Reading a minibinder's interface with an actinomycete carrier domain

The site on this target, a carrier domain-containing protein from Actinomycetes, mixes hydrophobic side chains with polar and positively charged ones across helices and loops. A binder must cover the greasy parts while accommodating groups that would otherwise bond with water. All structures and binding effects here are computed, not measured.

Target sequence: MAQDATARTDEITEKVTSFIRERFLDGDPQGELDETTPLLEWGVLNSLNTVVLLNYVRTDLGVTVPPRKINARDLKNIRNISEMIRKIAAESAA

Starting 91-residue minibinder: SEEELERAFKDFLKRFGETEDEKEEQELFEELLRAIREYIRELEREARRSGGGERRRLERALRQYKNVYRVFKELYPELKAMQAEERRRRQ

A model of the two together, with the target as the first chain:
């Protein structure tokens, strides 16, 4: 009995968090990253890393972020990014 | 400079999210693309006068920011195409 439906609903958040932690923060050895960490204010998402993240989301999560979602509100933190991805994915499934 | 680019990037993200004016959206994308292009030119100049490991570092950064430019340059035509589709009747 490995995984259940609950684990699947958190998958996007887990993948985005792991990607940011490993790719942008060298594993986050200080443990400062959580869902609400203000990525733009802290400089974790800059011009380069934002492009890297958007490409990851497209290639690994299958979600193409439309131009209107490339803004400070939707990219503020992992919670907002994850909600955006889930919303786009749900719209595609409808 | 990198600082100038990142200020332009943050300004873009803030203003682009707050506007629905098509003309302002176009101006914001053009401002961002200009800022990226100017930083690319700066990196090119620095790489030409650098050698060894510093030059390799600058050339790697140059490739990365050329990719950033390409991505943002491609996003704007997609926005315009979506807006044009909305204006057409039902074809």
């Amino acid at each position: 009995m490995a995984q259940d439906a609950t684990a699947r609903t958190d998958e996007i958040t887990e993948k985005v968090t792991s990607f940011i932690r490993e790719r942008f923060l060298d594993g986050d050895p200080q443990g400062e990253l959580d869902e609400t960490t203000p990525l733009l204010e802290w400089g974790v998402l800059n011009s380069l890393n934002t492009v890297v993240l958007l490409n990851y989301v497209r290639t690994d999560l299958g979600v193409t972020v439309p131009p209107r979602k490339i803004n400070a509100r939707d990219l503020k933190n992992i919670r907002n990014i994850s909600e955006m991805i889930r919303k786009i994915a749900a719209e595609s499934a409808a | 400079s990198e600082e100038e680019l990142e200020r332009a990037f943050k300004d873009f993200l803030k203003r682009f999210g707050e506007t629905e004016d098509e003309k302002e959206e176009q101006e914001l994308f053009e401002e961002l693309l200009r800022a990226i292009r100017e930083y690319i030119r700066e990196l090119e100049r620095e790489a030409r006068r650098s050698g060894g490991g510093e030059r390799r570092r600058l050339e790697r950064a140059l490739r990365q920011y050329k990719n950033v430019y390409r991505v943002f340059k491609e996003l704007y035509p997609e926005l315009k195409a979506m807006q044009a589709e909305e204006r057409r009747r039902r074809q």

Each swap is made in the binder and compared with the current lead, initially the starting design.

Trial 1. Q: Is p.Glu25Gly predicted to bind better or worse than the current lead? A: Far worse. Glu25, in binder helix 2, forms a salt bridge with target Arg68. Glycine makes no lasting contact, and the binder docks differently. The lost bridge could matter, but so could glycine's tendency to loosen helices.

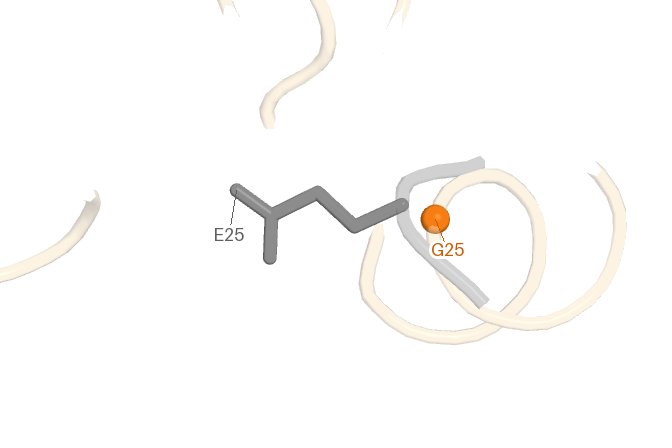
Close-up of p.Glu25Gly, with the old binder overlaid on the new pose and no target residue near enough to draw (in close-ups, old side chains are gray, new ones orange and target residues blue). The close-ups each come from a single predicted structure, whose polar contacts are dashed; a bond that most other predictions lack is treated as absent in the text.

Trial 2. Q: Is p.Leu13Tyr computed to be affinity-enhancing, affinity-reducing or neutral? A: Strongly affinity-reducing, as modelled. Leu13, in binder helix 1, nestles against target Leu40, Ile70, Asn71 and Ala72, and its backbone hydrogen-bonds to that of Ala72. Tyrosine yields no reliable docking, perhaps because its ring is too large for this niche.

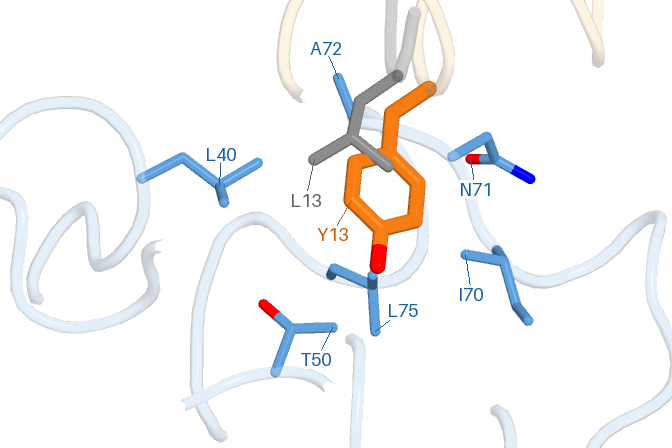
p.Leu13Tyr overlaid on the earlier pose, near target Leu40, Ile70, Asn71 and Ala72.

Trial 3. Q: Is p.Phe16Trp expected to bind less well than the current lead? A: Yes, much weaker binding is predicted. Phe16, in binder helix 1, rests on target Pro67 and Arg68. Aromatic rings pair well with proline, but tryptophan leaves the binding arrangement uncertain, suggesting little room for a larger ring system.

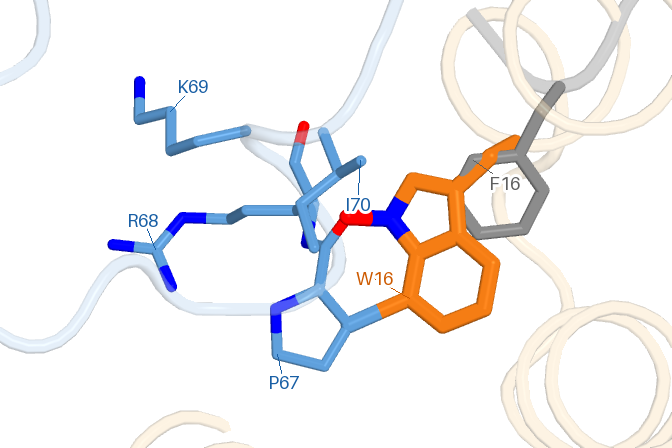
p.Phe16Trp beside target Pro67, Arg68, Lys69 and Ile70.

Trial 4. Q: What is p.Phe9Gln likely to do to predicted binding? A: Diminish it sharply. Phe9, in binder helix 1, lies across target Asn46, Ser47 and Thr50. With glutamine, no dependable complex emerges. Although these partners are polar, their carbon atoms may be better covered by a flat ring than by a flexible amide.

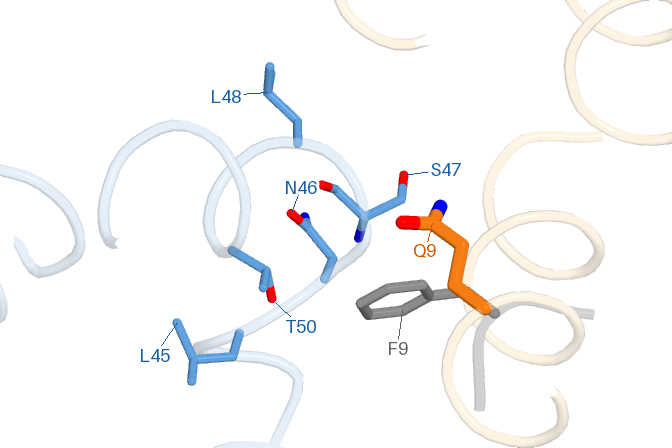
p.Phe9Gln overlaid on the earlier pose, near target Asn46, Ser47 and Thr50.

Trial 5. Q: Is p.Leu75Glu modelled to bind better or worse than the current lead? A: Far worse, by prediction. The binder's Leu75, in helix 3, presses against target Pro67 and Ile70. The glutamate variant cannot be placed with confidence, plausibly because these nonpolar partners offer nothing to compensate a buried charge.

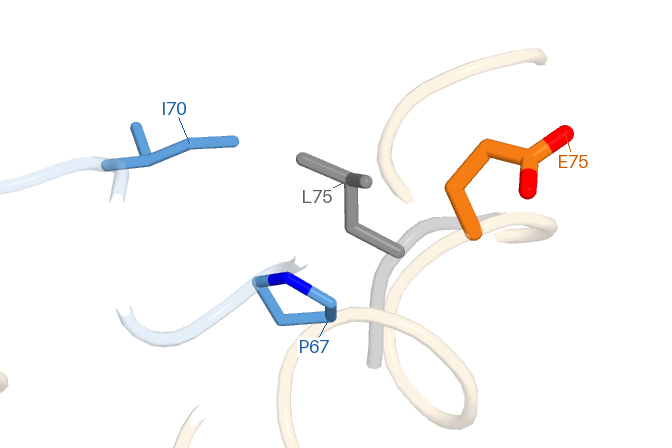
p.Leu75Glu overlaid on the earlier pose, near target Pro67 and Ile70.

Trial 6. Q: How does the prediction classify p.Leu75His: affinity-enhancing, affinity-reducing or neutral? A: It is predicted to be strongly affinity-reducing. Leucine's fit against target Pro67 and Ile70 again gives way to uncertain docking. Histidine is usually uncharged, so polarity or shape may be enough to spoil this contact.

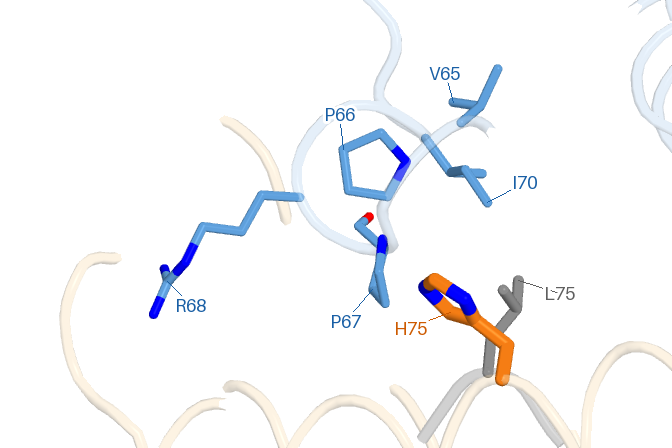
p.Leu75His overlaid on the earlier pose, near target Val65, Pro66, Pro67, Arg68 and Ile70.

Trial 7. Q: Is weaker binding predicted for p.Glu25Lys? A: No, better binding is expected, and this variant becomes the current lead. The salt bridge to target Arg68 disappears, lysine finds no stable partner, and binder Leu79 also loses touch with Arg68. The contacts do not explain the gain. The bridge is evidently dispensable, so glycine's failure may instead reflect a loosened helix, which lysine would avoid.

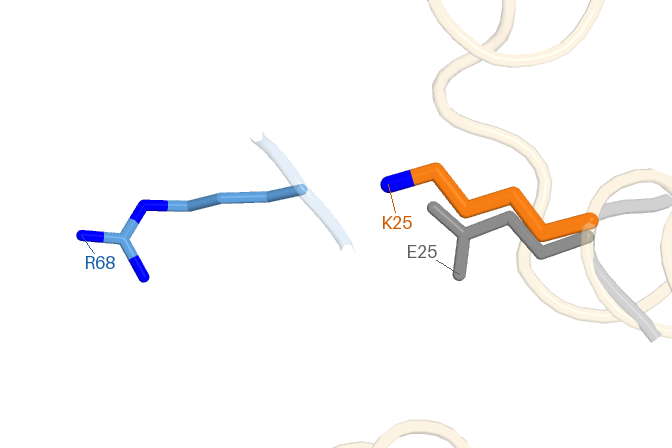
p.Glu25Lys with target Arg68.

Trial 8. Q: What effect on binding is expected from p.Phe16Arg? A: A large drop. In the current lead, binder Phe16 rests on target Pro67. Arginine trades that packing for hydrogen bonds to the backbone of target Pro67 and Ile70. Taken with the tryptophan result, this suggests the spot favors a nonpolar ring of phenylalanine's size.

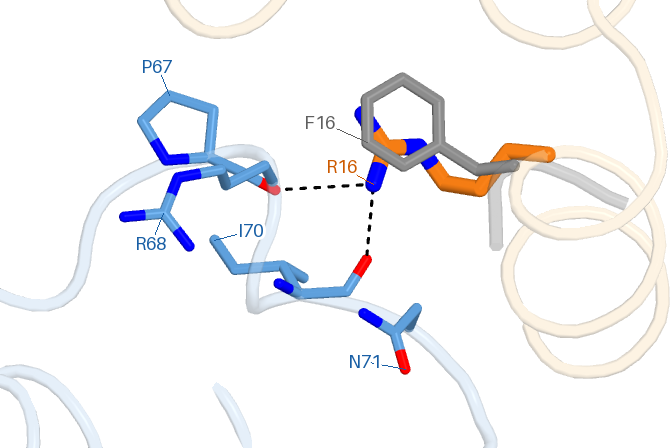
p.Phe16Arg with target Pro67, Arg68, Ile70 and Asn71.

Trial 9. Q: Does the prediction for p.Gly17Asn come out better or worse than for the current lead? A: Far worse. Gly17, in binder helix 1, only grazes target Asn71. Asparagine adds a hydrogen bond to the backbone of target Arg68, but binder Phe16 and Glu78 lose target Pro67, and binder Leu75 loses target Ile70. The added side chain may wedge the surfaces apart.

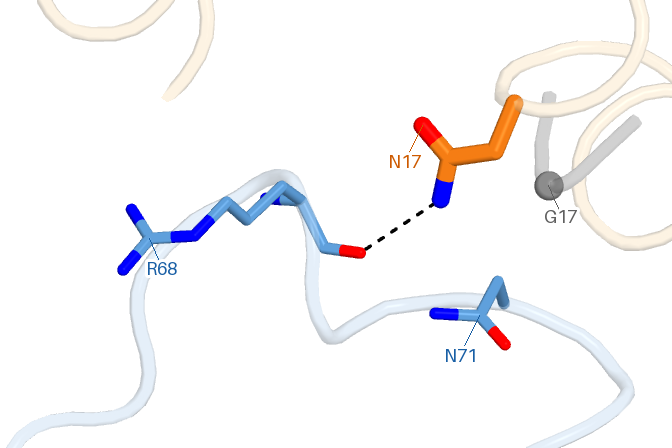
p.Gly17Asn with target Arg68 and Asn71.

Trial 10. Q: Is the modelled effect of p.Glu6Asp affinity-enhancing, affinity-reducing or neutral? A: It is computed to be affinity-reducing. Glu6, in binder helix 1, lies against target Asn46 and Ser47 and hydrogen-bonds to both the side chain and backbone of Ser47. Aspartate keeps the charge but merely brushes Asn46, apparently too short to make those bonds. New contacts, from binder Leu13 to target Leu75 and binder Val68 to target Ser47, do not make up the loss.

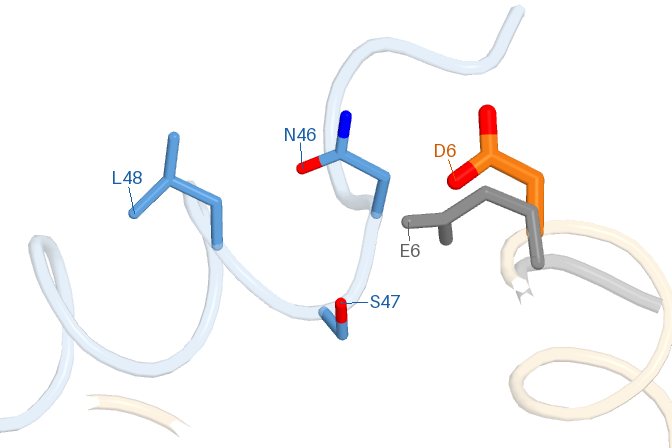
p.Glu6Asp with target Asn46, Ser47 and Leu48.

Trial 11. Q: Would p.Leu75Ala be predicted to bind less well than the current lead? A: Yes, weaker binding is expected. Alanine keeps leucine's contact with target Pro67 but not with Ile70. Binder Phe72 picks up Ile70, while binder Phe16 loses Pro67. The penalty is milder than with glutamate or histidine, suggesting that underfilling this spot costs less than making it polar.

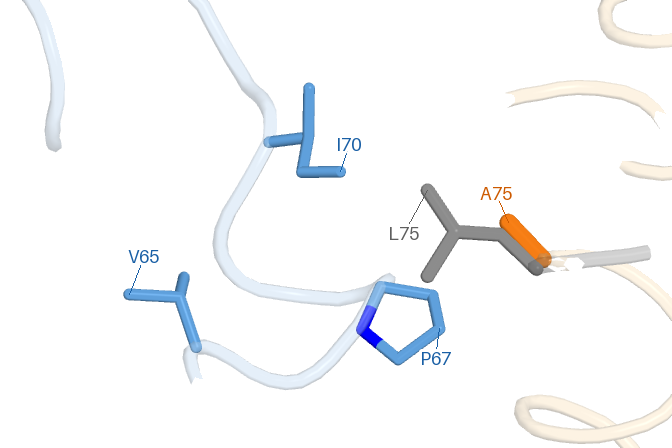
p.Leu75Ala with target Val65, Pro67 and Ile70.

Trial 12. Q: What is p.Phe9Ser likely to do to modelled binding? A: Diminish it greatly. The ring covering target Asn46, Ser47 and Thr50 is gone, and no trustworthy docking remains. Like glutamine, serine probably offers too little nonpolar surface.

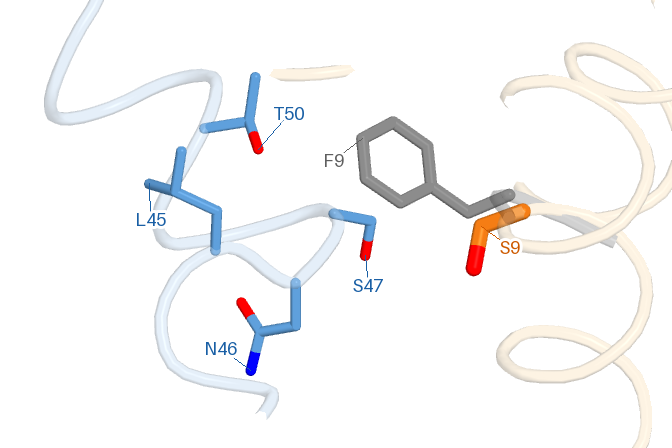
p.Phe9Ser overlaid on the earlier pose, near target Leu45, Asn46, Ser47 and Thr50.

Trial 13. Q: Is p.Gln64Leu expected to bind better or worse than the current lead? A: Worse. Gln64, in binder helix 3, leans on target Leu48, and leucine does the same. Pairing two leucines looks chemically attractive, and the unchanged contact leaves the drop unexplained.

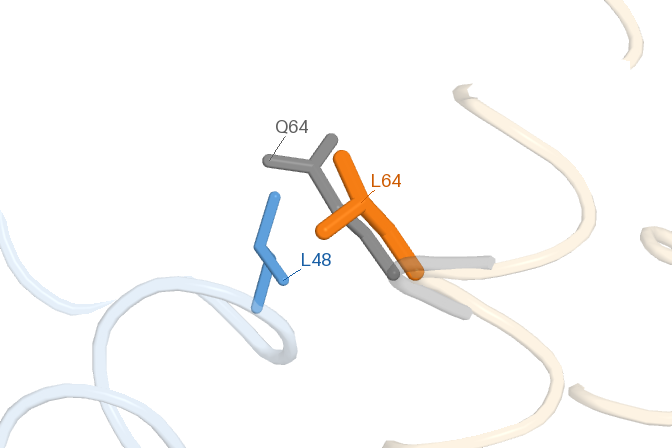
p.Gln64Leu with target Leu48.

Trial 14. Q: Is p.Phe9Trp predicted to enhance affinity, reduce it or be neutral? A: To reduce it greatly. Tryptophan retains phenylalanine's contacts with target Asn46, Ser47 and Thr50 and adds a hydrogen bond to the backbone of target Leu45. However, binder Glu6 no longer packs against Ser47. The larger ring may crowd its neighbor, so this position seems to need the right size as well as nonpolar surface.

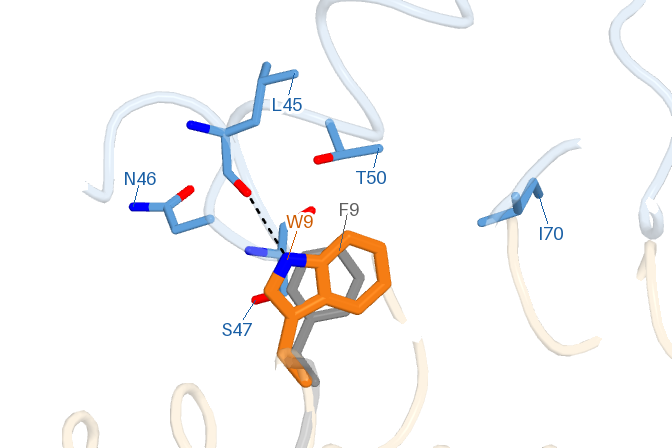
p.Phe9Trp with target Leu45, Asn46, Ser47, Thr50 and Ile70.

Trial 15. Q: Would p.Glu6Leu be expected to weaken binding? A: Yes, much weaker binding is predicted. Leucine cannot reproduce glutamate's hydrogen bonds to target Ser47, and the variant has no well-supported docking. Together with aspartate, it suggests that both reach and a hydrogen-bond acceptor matter here.

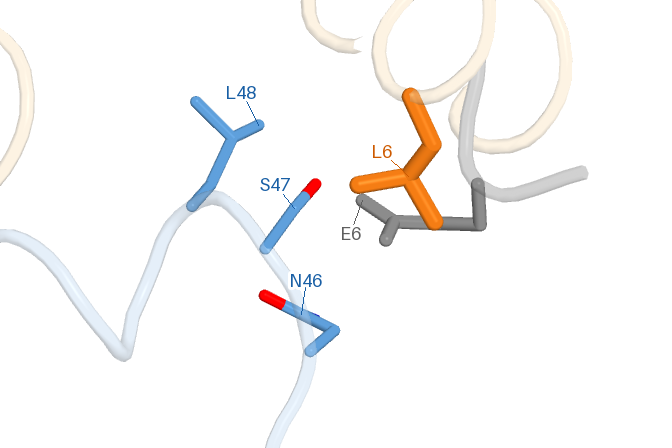
p.Glu6Leu overlaid on the earlier pose, near target Asn46, Ser47 and Leu48.

Trial 16. Q: What does p.Leu13Ile do to predicted binding? A: It diminishes it. Isoleucine keeps the contacts with target Leu40, Ile70, Asn71 and Ala72, including the backbone hydrogen bond. Yet binder Glu6 stops packing on target Ser47, and binder Phe16 on target Pro67. Branching closer to the backbone may shift how helix 1 sits, a gentler misfit than tyrosine's.

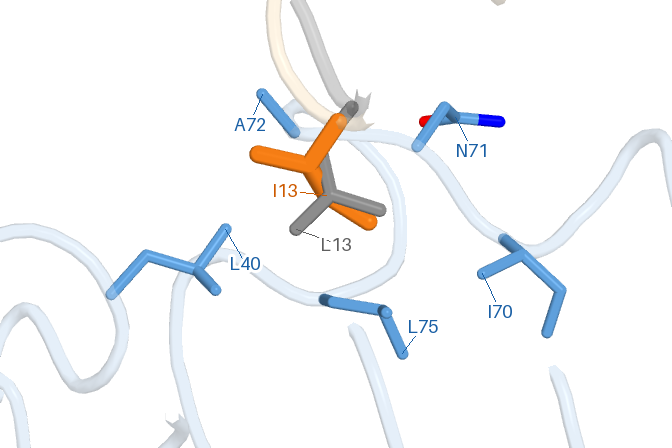
p.Leu13Ile with target Leu40, Ile70, Asn71, Ala72 and Leu75.

Trial 17. Q: Is p.Gln64Phe computed to bind better or worse than the current lead? A: Far worse, according to the prediction. Glutamine touches target Leu48, whereas phenylalanine leaves the complex poorly defined. Both hydrophobic replacements fall short, so this position may favor a flexible side chain with a polar tip.

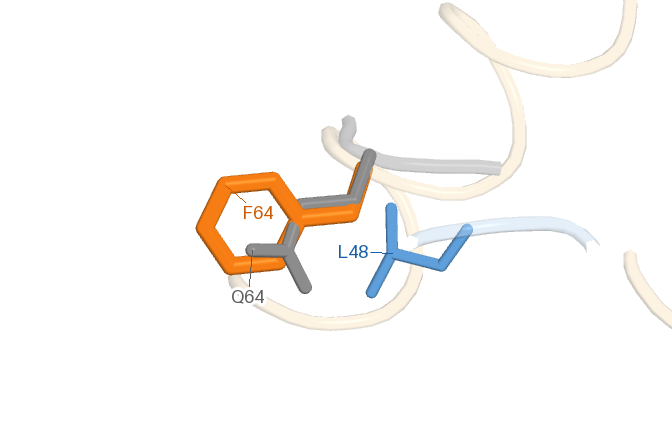
p.Gln64Phe with target Leu48.

Trial 18. Q: Is p.Phe29Tyr computed to be affinity-enhancing, affinity-reducing or neutral? A: Affinity-enhancing, as modelled, and it becomes the current lead, keeping Lys25. Phe29, in binder helix 2, has no persistent target contact. Tyrosine just reaches target Pro67, and binder Phe72 gains contact with target Ile70. The added hydroxyl may subtly adjust nearby packing, though so light a touch is an uncertain explanation.

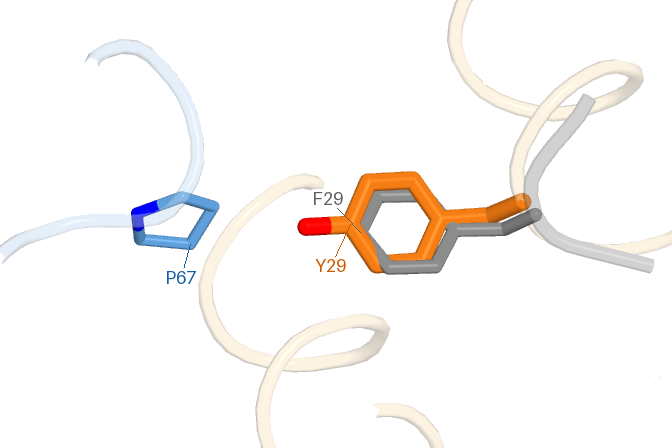
p.Phe29Tyr with target Pro67.

Trial 19. Q: Is p.Glu27Arg predicted to bind less well than the current lead? A: No, comparable binding is expected, and the swap is not kept. Neither glutamate nor arginine at this position in binder helix 2 holds a contact with the target, which probably explains why reversing the charge matters little.

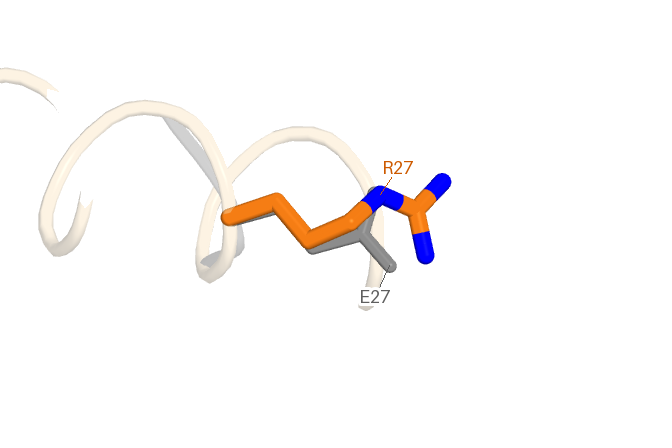
p.Glu27Arg, with no target residue near enough to draw.

The best design overall is p.Glu25Lys/p.Phe29Tyr, predicted to bind far better than the starting design and with a confidently modelled interface.

Final sequence: SEEELERAFKDFLKRFGETEDEKEKQELYEELLRAIREYIRELEREARRSGGGERRRLERALRQYKNVYRVFKELYPELKAMQAEERRRRQ

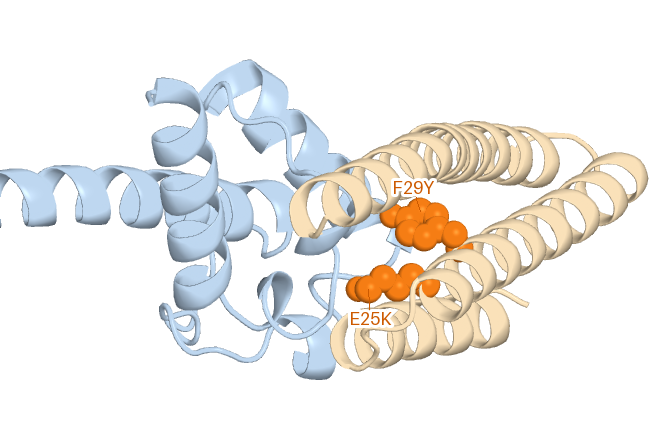
The final complex, with the target pale blue, the binder pale orange and the side chains that differ from the start as orange spheres.

The predictions favor a binder whose helix 1 fits this target closely. They prefer a long hydrogen-bond acceptor, Glu6, at target Ser47, and moderately sized aromatic rings, Phe9 and Phe16, over target Asn46, Ser47 and Thr50 and over Pro67 and Arg68, respectively. Binder Leu13 suits the niche around target Leu40, Ile70 and Ala72, while Gly17 appears to allow close approach.

In helix 3, they favor a full-sized aliphatic side chain, binder Leu75, against target Pro67 and Ile70, and the polar-tipped Gln64 beside target Leu48. Binder Tyr65, Val68, Val71, Phe72, Glu78, Leu79 and Met82 complete the interface, but their preferences are untested. In helix 2, Lys25 and Tyr29 are favored despite little direct contact.

The predictions argue against larger rings at binder positions 9, 13 and 16, polar replacements at 9, 16 and 75, a shorter or nonpolar residue at 6, hydrophobic replacements at 64, and glycine at 25. They also disfavor gaining a hydrogen bond at the expense of existing packing.